# Substitutions in a nanobody designed against a Cadophora A/B barrel protein

Target, a stress-response A/B barrel domain-containing protein from Cadophora (possibly one domain of it): MGGIIRVIMCKIPSEKGQQEFIELYRTMGATAVKDKKPYIVSLTIGVIYPDERSKGFNVVGKTEFKDLDDMKYYEIECEAHQKMKVRAHEIGIEDYILAYYEPAVEVTH

Starting nanobody: QVQLQESGGGLVQAGGSLRLSCAASGGTFGIDAMGWFRQAPGKEREFVAASRSIGGRTYYADSVRGRFTISRDNAKNTVYLEMNSLKPEDTAVYYCAAAVVSKYYYTEPEDYNFWGQGTQVTVSS

Predicted complex (target, then binder):
């Protein structure tokens, strides 16, 4: 029973915008519910270290779900996520790369 | 729920212009794209134009490129379609659509989650 990892990398030119986006994730992560219960398995967001290989992308969020149904709920129905997006669209995000996958290998030490 | 209300349709002579508007309401949805589709009698609904929120990208069907311009007022959650040099073959019901799922391309009906009721555009010879 594999979980689902969803990754979004954003190009946000202003440092203020980057911090605002991170704070939006903090609020969304604290308030996101499905049937009045938290459903996001894990969430991280951070500023990408400067590196030419990142091609100007400078913020990355990673969200883990139990299954595709919860990810679909997150994308379409989750009020907390939709509230975050309303504000995020005002930040001046220039572009993003989005991927989701079921981990084929998972190693922890 | 996102509710979409089109306006601005009507009757116009060939070569004329119309401006369609579509206002989105229903509160707190982060709308990733808004677009226009049209359906003539007896035909499939076809893509006309779309505006993506992130990056300001716009997309047009080949049949309208250069004649139609899509624009968006994010503060009002409103999308506009300026239609110039109208032809009789542009006659159709025009539907506004909104997407709340992040994608790169918004040229297919399946990319959209909410639809308006449509507004009639009739272009006479």
């Amino acid at each position: 029973m594999g979980g689902i990892i969803r990754v979004i990398m954003c190009k946000i030119p202003s440092e203020k915008g980057q911090q605002e986006f991170i704070e939006l994730y903090r609020t969304m992560g604290a308030t996101a519910v499905k049937d009045k219960k938290p459903y996001i398995v894990s969430l991280t967001i951070g500023v990408i270290y400067p590196d030419e290989r990142s091609k100007g992308f400078n913020v990355v969020g990673k969200t883990e779900f139990k299954d595709l149904d919860d990810m679909k709920y997150y994308e379409i129905e989750c009020e907390a996520h939709q509230k975050m997006k309303v504000r995020a669209h005002e930040i001046g995000i220039e572009d993003y790369i989005l991927a989701y996958y079921e981990p084929a290998v998972e190693v922890t030490h | 729920q996102v509710q979409l209300q089109e306006s601005g349709g009507g009757l116009v002579q060939a070569g004329g212009s119309l401006r369609l508007s579509c206002a989105a309401s229903g509160g707190t949805f982060g709308i990733d794209a808004m677009g226009w589709f049209r359906q003539a009698p007896g035909k499939e609904r076809e893509f006309v134009a779309a505006s993506r929120s992130i990056g300001g990208r716009t997309y047009y069907a080949d049949s309208v490129r250069g004649r139609f311009t899509i624009s968006r007022d994010n503060a009002k959650n409103t999308v506009y379609l300026e239609m110039n040099s109208l032809k009789p073959e542009d006659t159709a019901v025009y539907y506004c659509a909104a997407a709340v799922v992040s994608k790169y391309y918004y040229t297919e009906p399946e990319d959209y989650n909410f639809w308006g009721q449509g507004t009639q555009v009739t272009v006479s010879s």

The site spanned a helical stretch of the target, including E75, I76, Q82, K85 and H89, and the neighbouring loop and strand from I93 to Y96. All three nanobody CDR loops reached it. Residues are numbered sequentially along each chain, not by an antibody scheme.

All structures and binding outcomes here were computed, and none was measured. Each variant was built on and compared with the best design so far, called the reference.

## S53L

S53 in CDR2 lay against target H89. With leucine there, predicted affinity increased, and the variant became the reference. L53 kept the same partner, and its larger nonpolar side chain probably covered the histidine ring better.

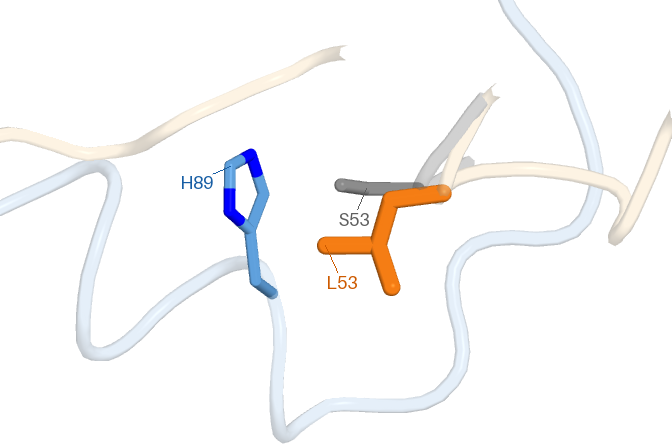
S53L beside target H89, with the old side chain in gray, the new one in orange and target residues in blue. Dashes in these pictures mark polar contacts in a single prediction; the description keeps to bonds found in a majority of the models.

## L53P + S102A

L53 packed against target H89, and S102 in CDR3 against target Y96. Predicted affinity fell sharply when both were replaced. No reliable binding pose emerged. Proline may have distorted CDR2, but its effect could not be separated from the loss of the serine hydroxyl.

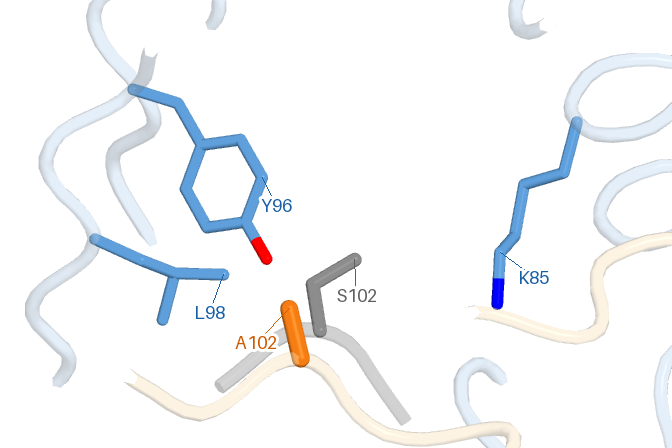
S102A, laid onto the earlier design's pose, with target K85, Y96 and L98.

## I54L

I54 in CDR2 sat among target H89, I93, D95 and Y96. Its isomer leucine caused a large decrease in predicted affinity, and the complex could not be modelled with confidence. Leucine branches one carbon farther from the backbone, so shape appeared to matter here beyond hydrophobicity.

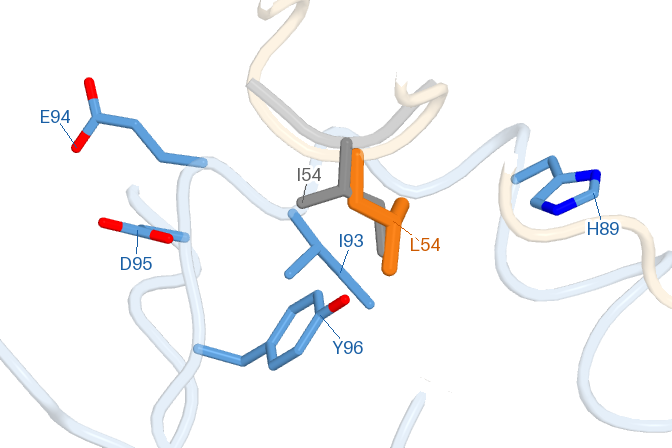
I54L with target H89 and I93 to Y96.

## G30Q

G30 in CDR1 hydrogen-bonded through its backbone to target Q82 and K85. Predicted affinity fell steeply with glutamine, and the nanobody had no dependable placement. A side chain may have hindered the loop's close approach to the helix, or disfavored a backbone conformation open to glycine.

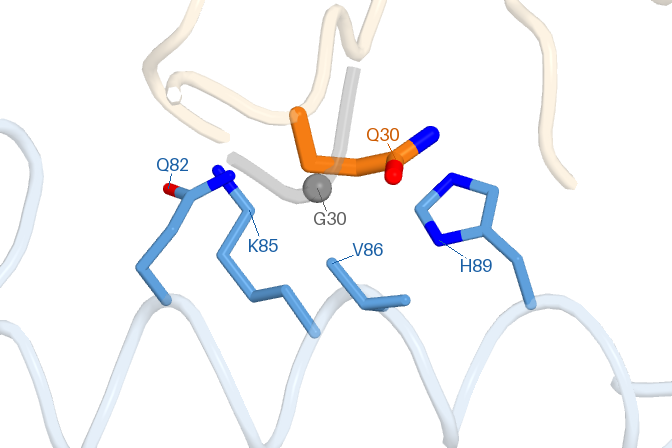
G30Q with target Q82, K85, V86 and H89.

## D32E + Y104L

D32 in CDR1 formed a salt bridge with target K85 and a hydrogen bond with H89, while Y104 in CDR3 only grazed target D95. The pair of substitutions greatly decreased predicted affinity and left the pose uncertain. Glutamate kept the charge but may have been too long to serve both partners, although Y104L could also have been responsible.

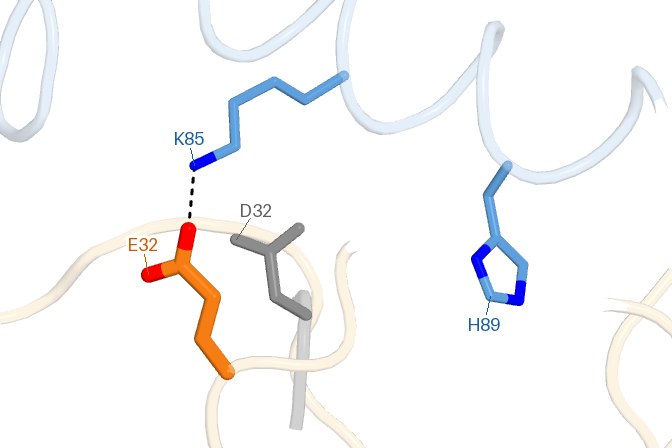
D32E with target K85 and H89.

## V100Q

V100 in CDR3 packed against target I76, and its backbone hydrogen-bonded to K85. Predicted affinity decreased sharply. Q100 retained the backbone bond but lost the I76 packing, suggesting that a polar amide suited this spot poorly.

The binder also lost contacts from T28 to target K83 and from S102 to Y96, along with the hydrogen bond from D32 to H89. Backbone bonds gained from I31 to target H89 and from G55 to I93 did not compensate.

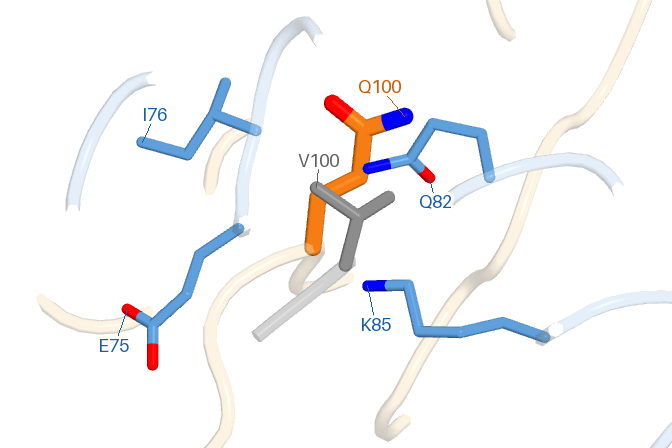
V100Q with target E75, I76, Q82 and K85.

## L53F

Phenylalanine replaced the leucine resting on target H89, and predicted affinity fell. F53 made no consistent target contact, although binder I31 gained a backbone hydrogen bond to H89. The rigid ring was probably too bulky to settle where leucine had.

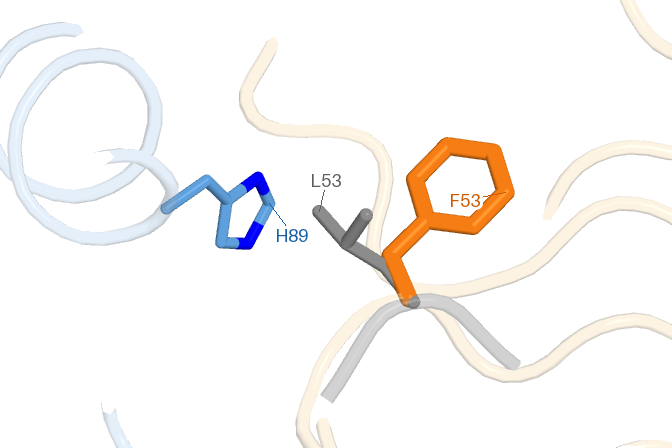
L53F with target H89.

## F29Y + I54V

F29 in CDR1 packed against target Q82, and I54 against target H89, I93, D95 and Y96. Predicted affinity rose, making this double variant the reference. Y29 still lay on Q82, while V54 gave up H89 and kept the other partners.

Valine shares isoleucine's branching at the β-carbon, which may explain why it was accommodated when leucine was not. Neither substitution was tested alone, so the gain could not be assigned to either.

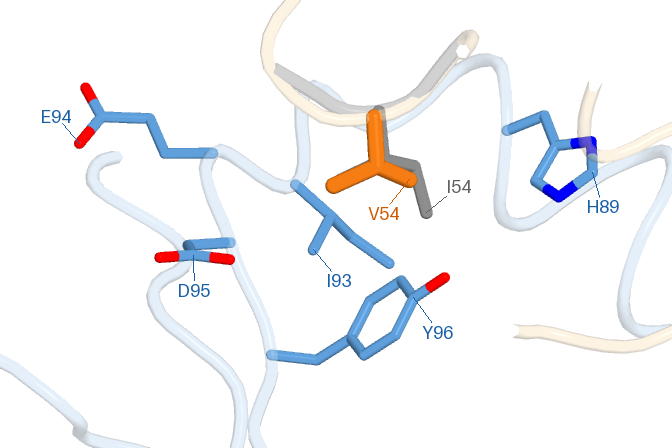
I54V with target H89 and I93 to Y96.

## R52Y

R52 in CDR2 formed a salt bridge with target D95. Exchanging it for tyrosine produced a large fall in predicted affinity. Y52 found no stable partner on the target, and the lost charge pairing was the likely cause.

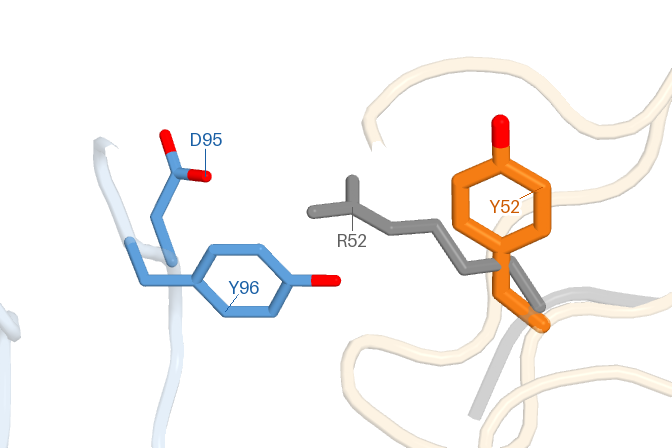
R52Y with target D95 and Y96.

## I31L

I31 in CDR1 made only marginal contact with target H89 in the reference. With leucine, predicted affinity decreased greatly, and no trustworthy pose was obtained. So slight a contact did not explain the result. Isoleucine may instead have supported the loop between binder G30 and D32.

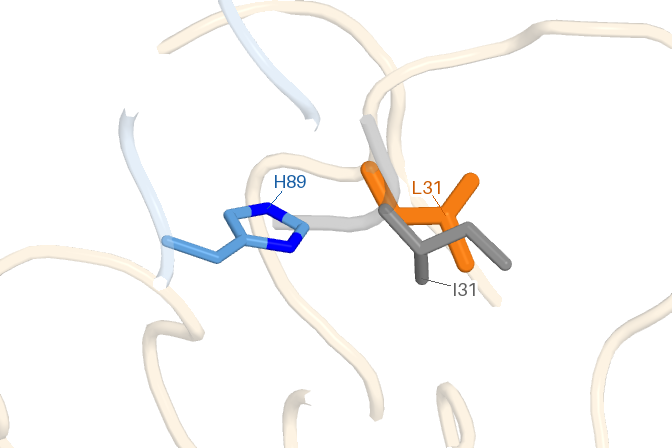
I31L with target H89.

## V54E

V54 rested against target I93, D95 and Y96. Glutamate sent predicted affinity sharply down and left the binding mode unresolved. It removed the β-branched nonpolar group and would have brought a negative charge near target E94 and D95, both plausible penalties.

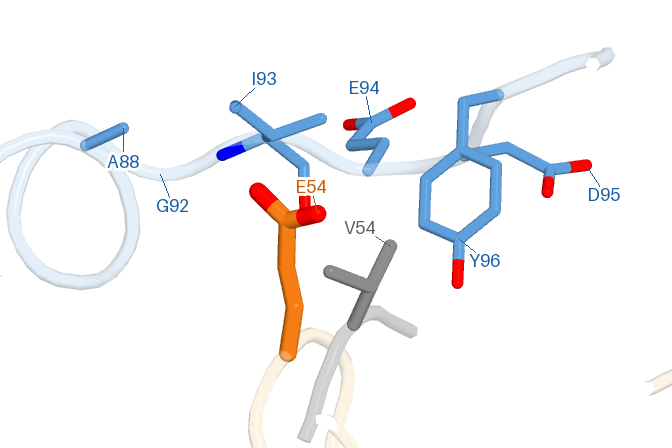
V54E, laid onto the earlier design's pose, with target A88 and G92 to Y96.

## I31M + G55N

I31 brushed target H89, and G55 in CDR2 lightly touched target I93 and E94. Together, the substitutions led to a steep fall in predicted affinity. M31 remained peripheral and N55 hydrogen-bonded to the backbone of E94, but binder G30 lost its bond to target K85. That loss was consistent with a disturbed CDR1, though neither substitution was isolated.

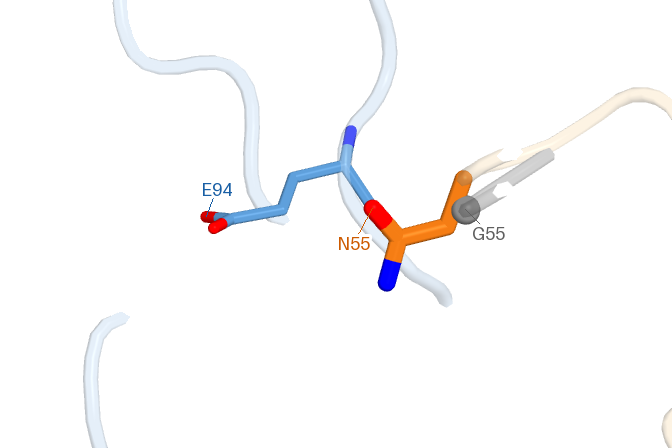
G55N with target E94.

## G30L

Leucine replaced the glycine whose backbone bonded to target Q82 and K85. Predicted affinity decreased by a wide margin. L30 packed against target K85, V86 and H89, but the backbone bonds disappeared, as did the hydrogen bond from binder D32 to H89. The added packing apparently came at the expense of more valuable polar contacts.

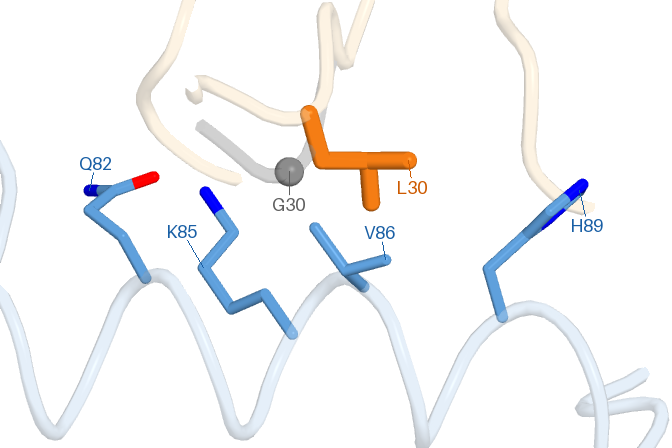
G30L with target Q82, K85, V86 and H89.

## Y29K + D32I

Y29 lay against target Q82, and D32 engaged target K85 and H89. Predicted affinity fell heavily, with no well-defined pose. Isoleucine could not reproduce the salt bridge, and lysine replaced an aromatic ring with a positive charge near target K83 and K85. Either change could have contributed.

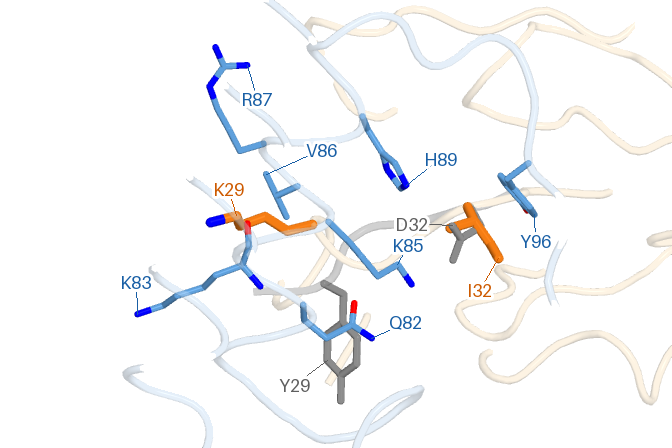
Y29K and D32I, laid onto the earlier design's pose, with target residues including Q82, K83, K85 and H89.

## G30R + I31V

G30 supplied backbone bonds to target Q82 and K85, while I31 scarcely reached target H89. This variant showed a large decrease in predicted affinity and could not be placed reliably. The result matched the other replacements of G30, although a contribution from I31V could not be excluded.

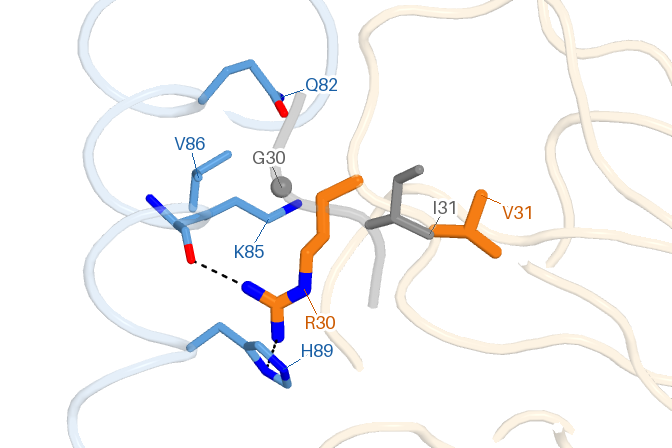
G30R and I31V with target Q82, K85, V86 and H89.

## Y104R

Y104 sat at the edge of the interface, just reaching target D95. Predicted affinity decreased with arginine. Despite its complementary charge, R104 formed no lasting contact with D95 or any other target residue. The contacts gave little explanation, but tyrosine may have helped shape CDR3.

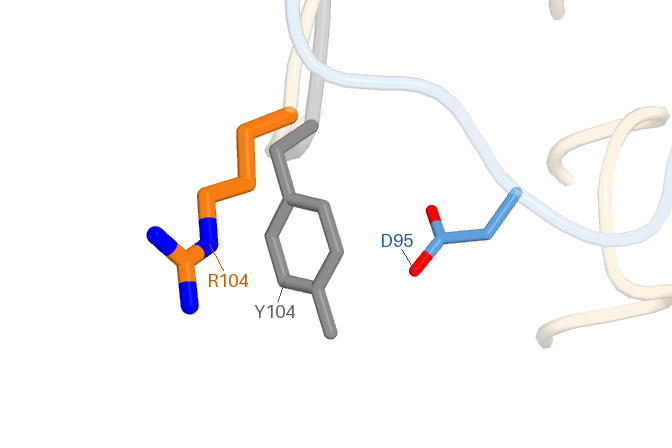
Y104R with target D95.

## S102Q

S102 packed against target Y96. With glutamine, predicted affinity rose, and the variant became the reference. Q102 kept the Y96 contact, added packing against target K85 and hydrogen-bonded to R6. The longer side chain probably filled space between helix and sheet while bringing its amide within reach of the arginine.

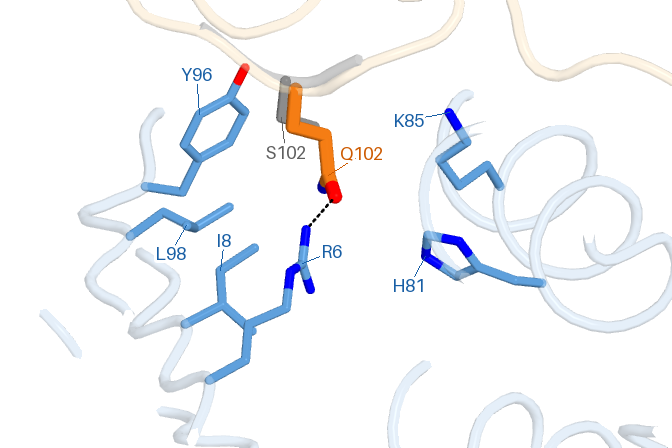
S102Q with target R6, I8, H81, K85, Y96 and L98.

## Final design

The best design carried F29Y + S53L + I54V + S102Q. Its predicted affinity was far higher than that of the starting nanobody, and its interface was modelled with confidence.

Final nanobody: QVQLQESGGGLVQAGGSLRLSCAASGGTYGIDAMGWFRQAPGKEREFVAASRLVGGRTYYADSVRGRFTISRDNAKNTVYLEMNSLKPEDTAVYYCAAAVVQKYYYTEPEDYNFWGQGTQVTVSS

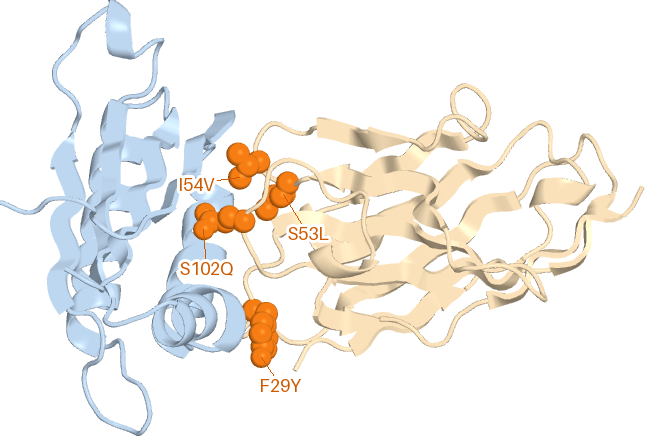
The whole final complex, with the target in pale blue, the binder in pale orange and side chains that differ from the start as orange spheres.

## What the predictions favored at this site

On the target helix, K85 was the hub, taking a salt bridge from binder D32 and backbone hydrogen bonds from G30 and V100. The predictions favored glycine at binder position 30, flanked by an aromatic residue at 29, against target Q82, and isoleucine at 31. D32 was replaced only alongside other substitutions, so the case for aspartate rested largely on its contacts.

In CDR2, they favored arginine at 52 to pair with target D95, leucine at 53 against H89, and a β-branched nonpolar residue at 54 against I93, D95 and Y96. G55 added a backbone bond to target E94 in the final model.

In CDR3, valine was preferred to glutamine at 100, whereas glutamine suited 102, where it reached target R6, K85 and Y96. Binder V101 packed against target E75 and I76, and the K103 backbone bonded to Y96, but neither was varied.

The predictions argued against adding a side chain at binder position 30, removing the charge at 52, or placing phenylalanine at 53, leucine at 31 or 54, glutamate at 54 or arginine at 104. New contacts did not help predicted affinity when they came with the loss of hydrogen bonds to target K85 or H89.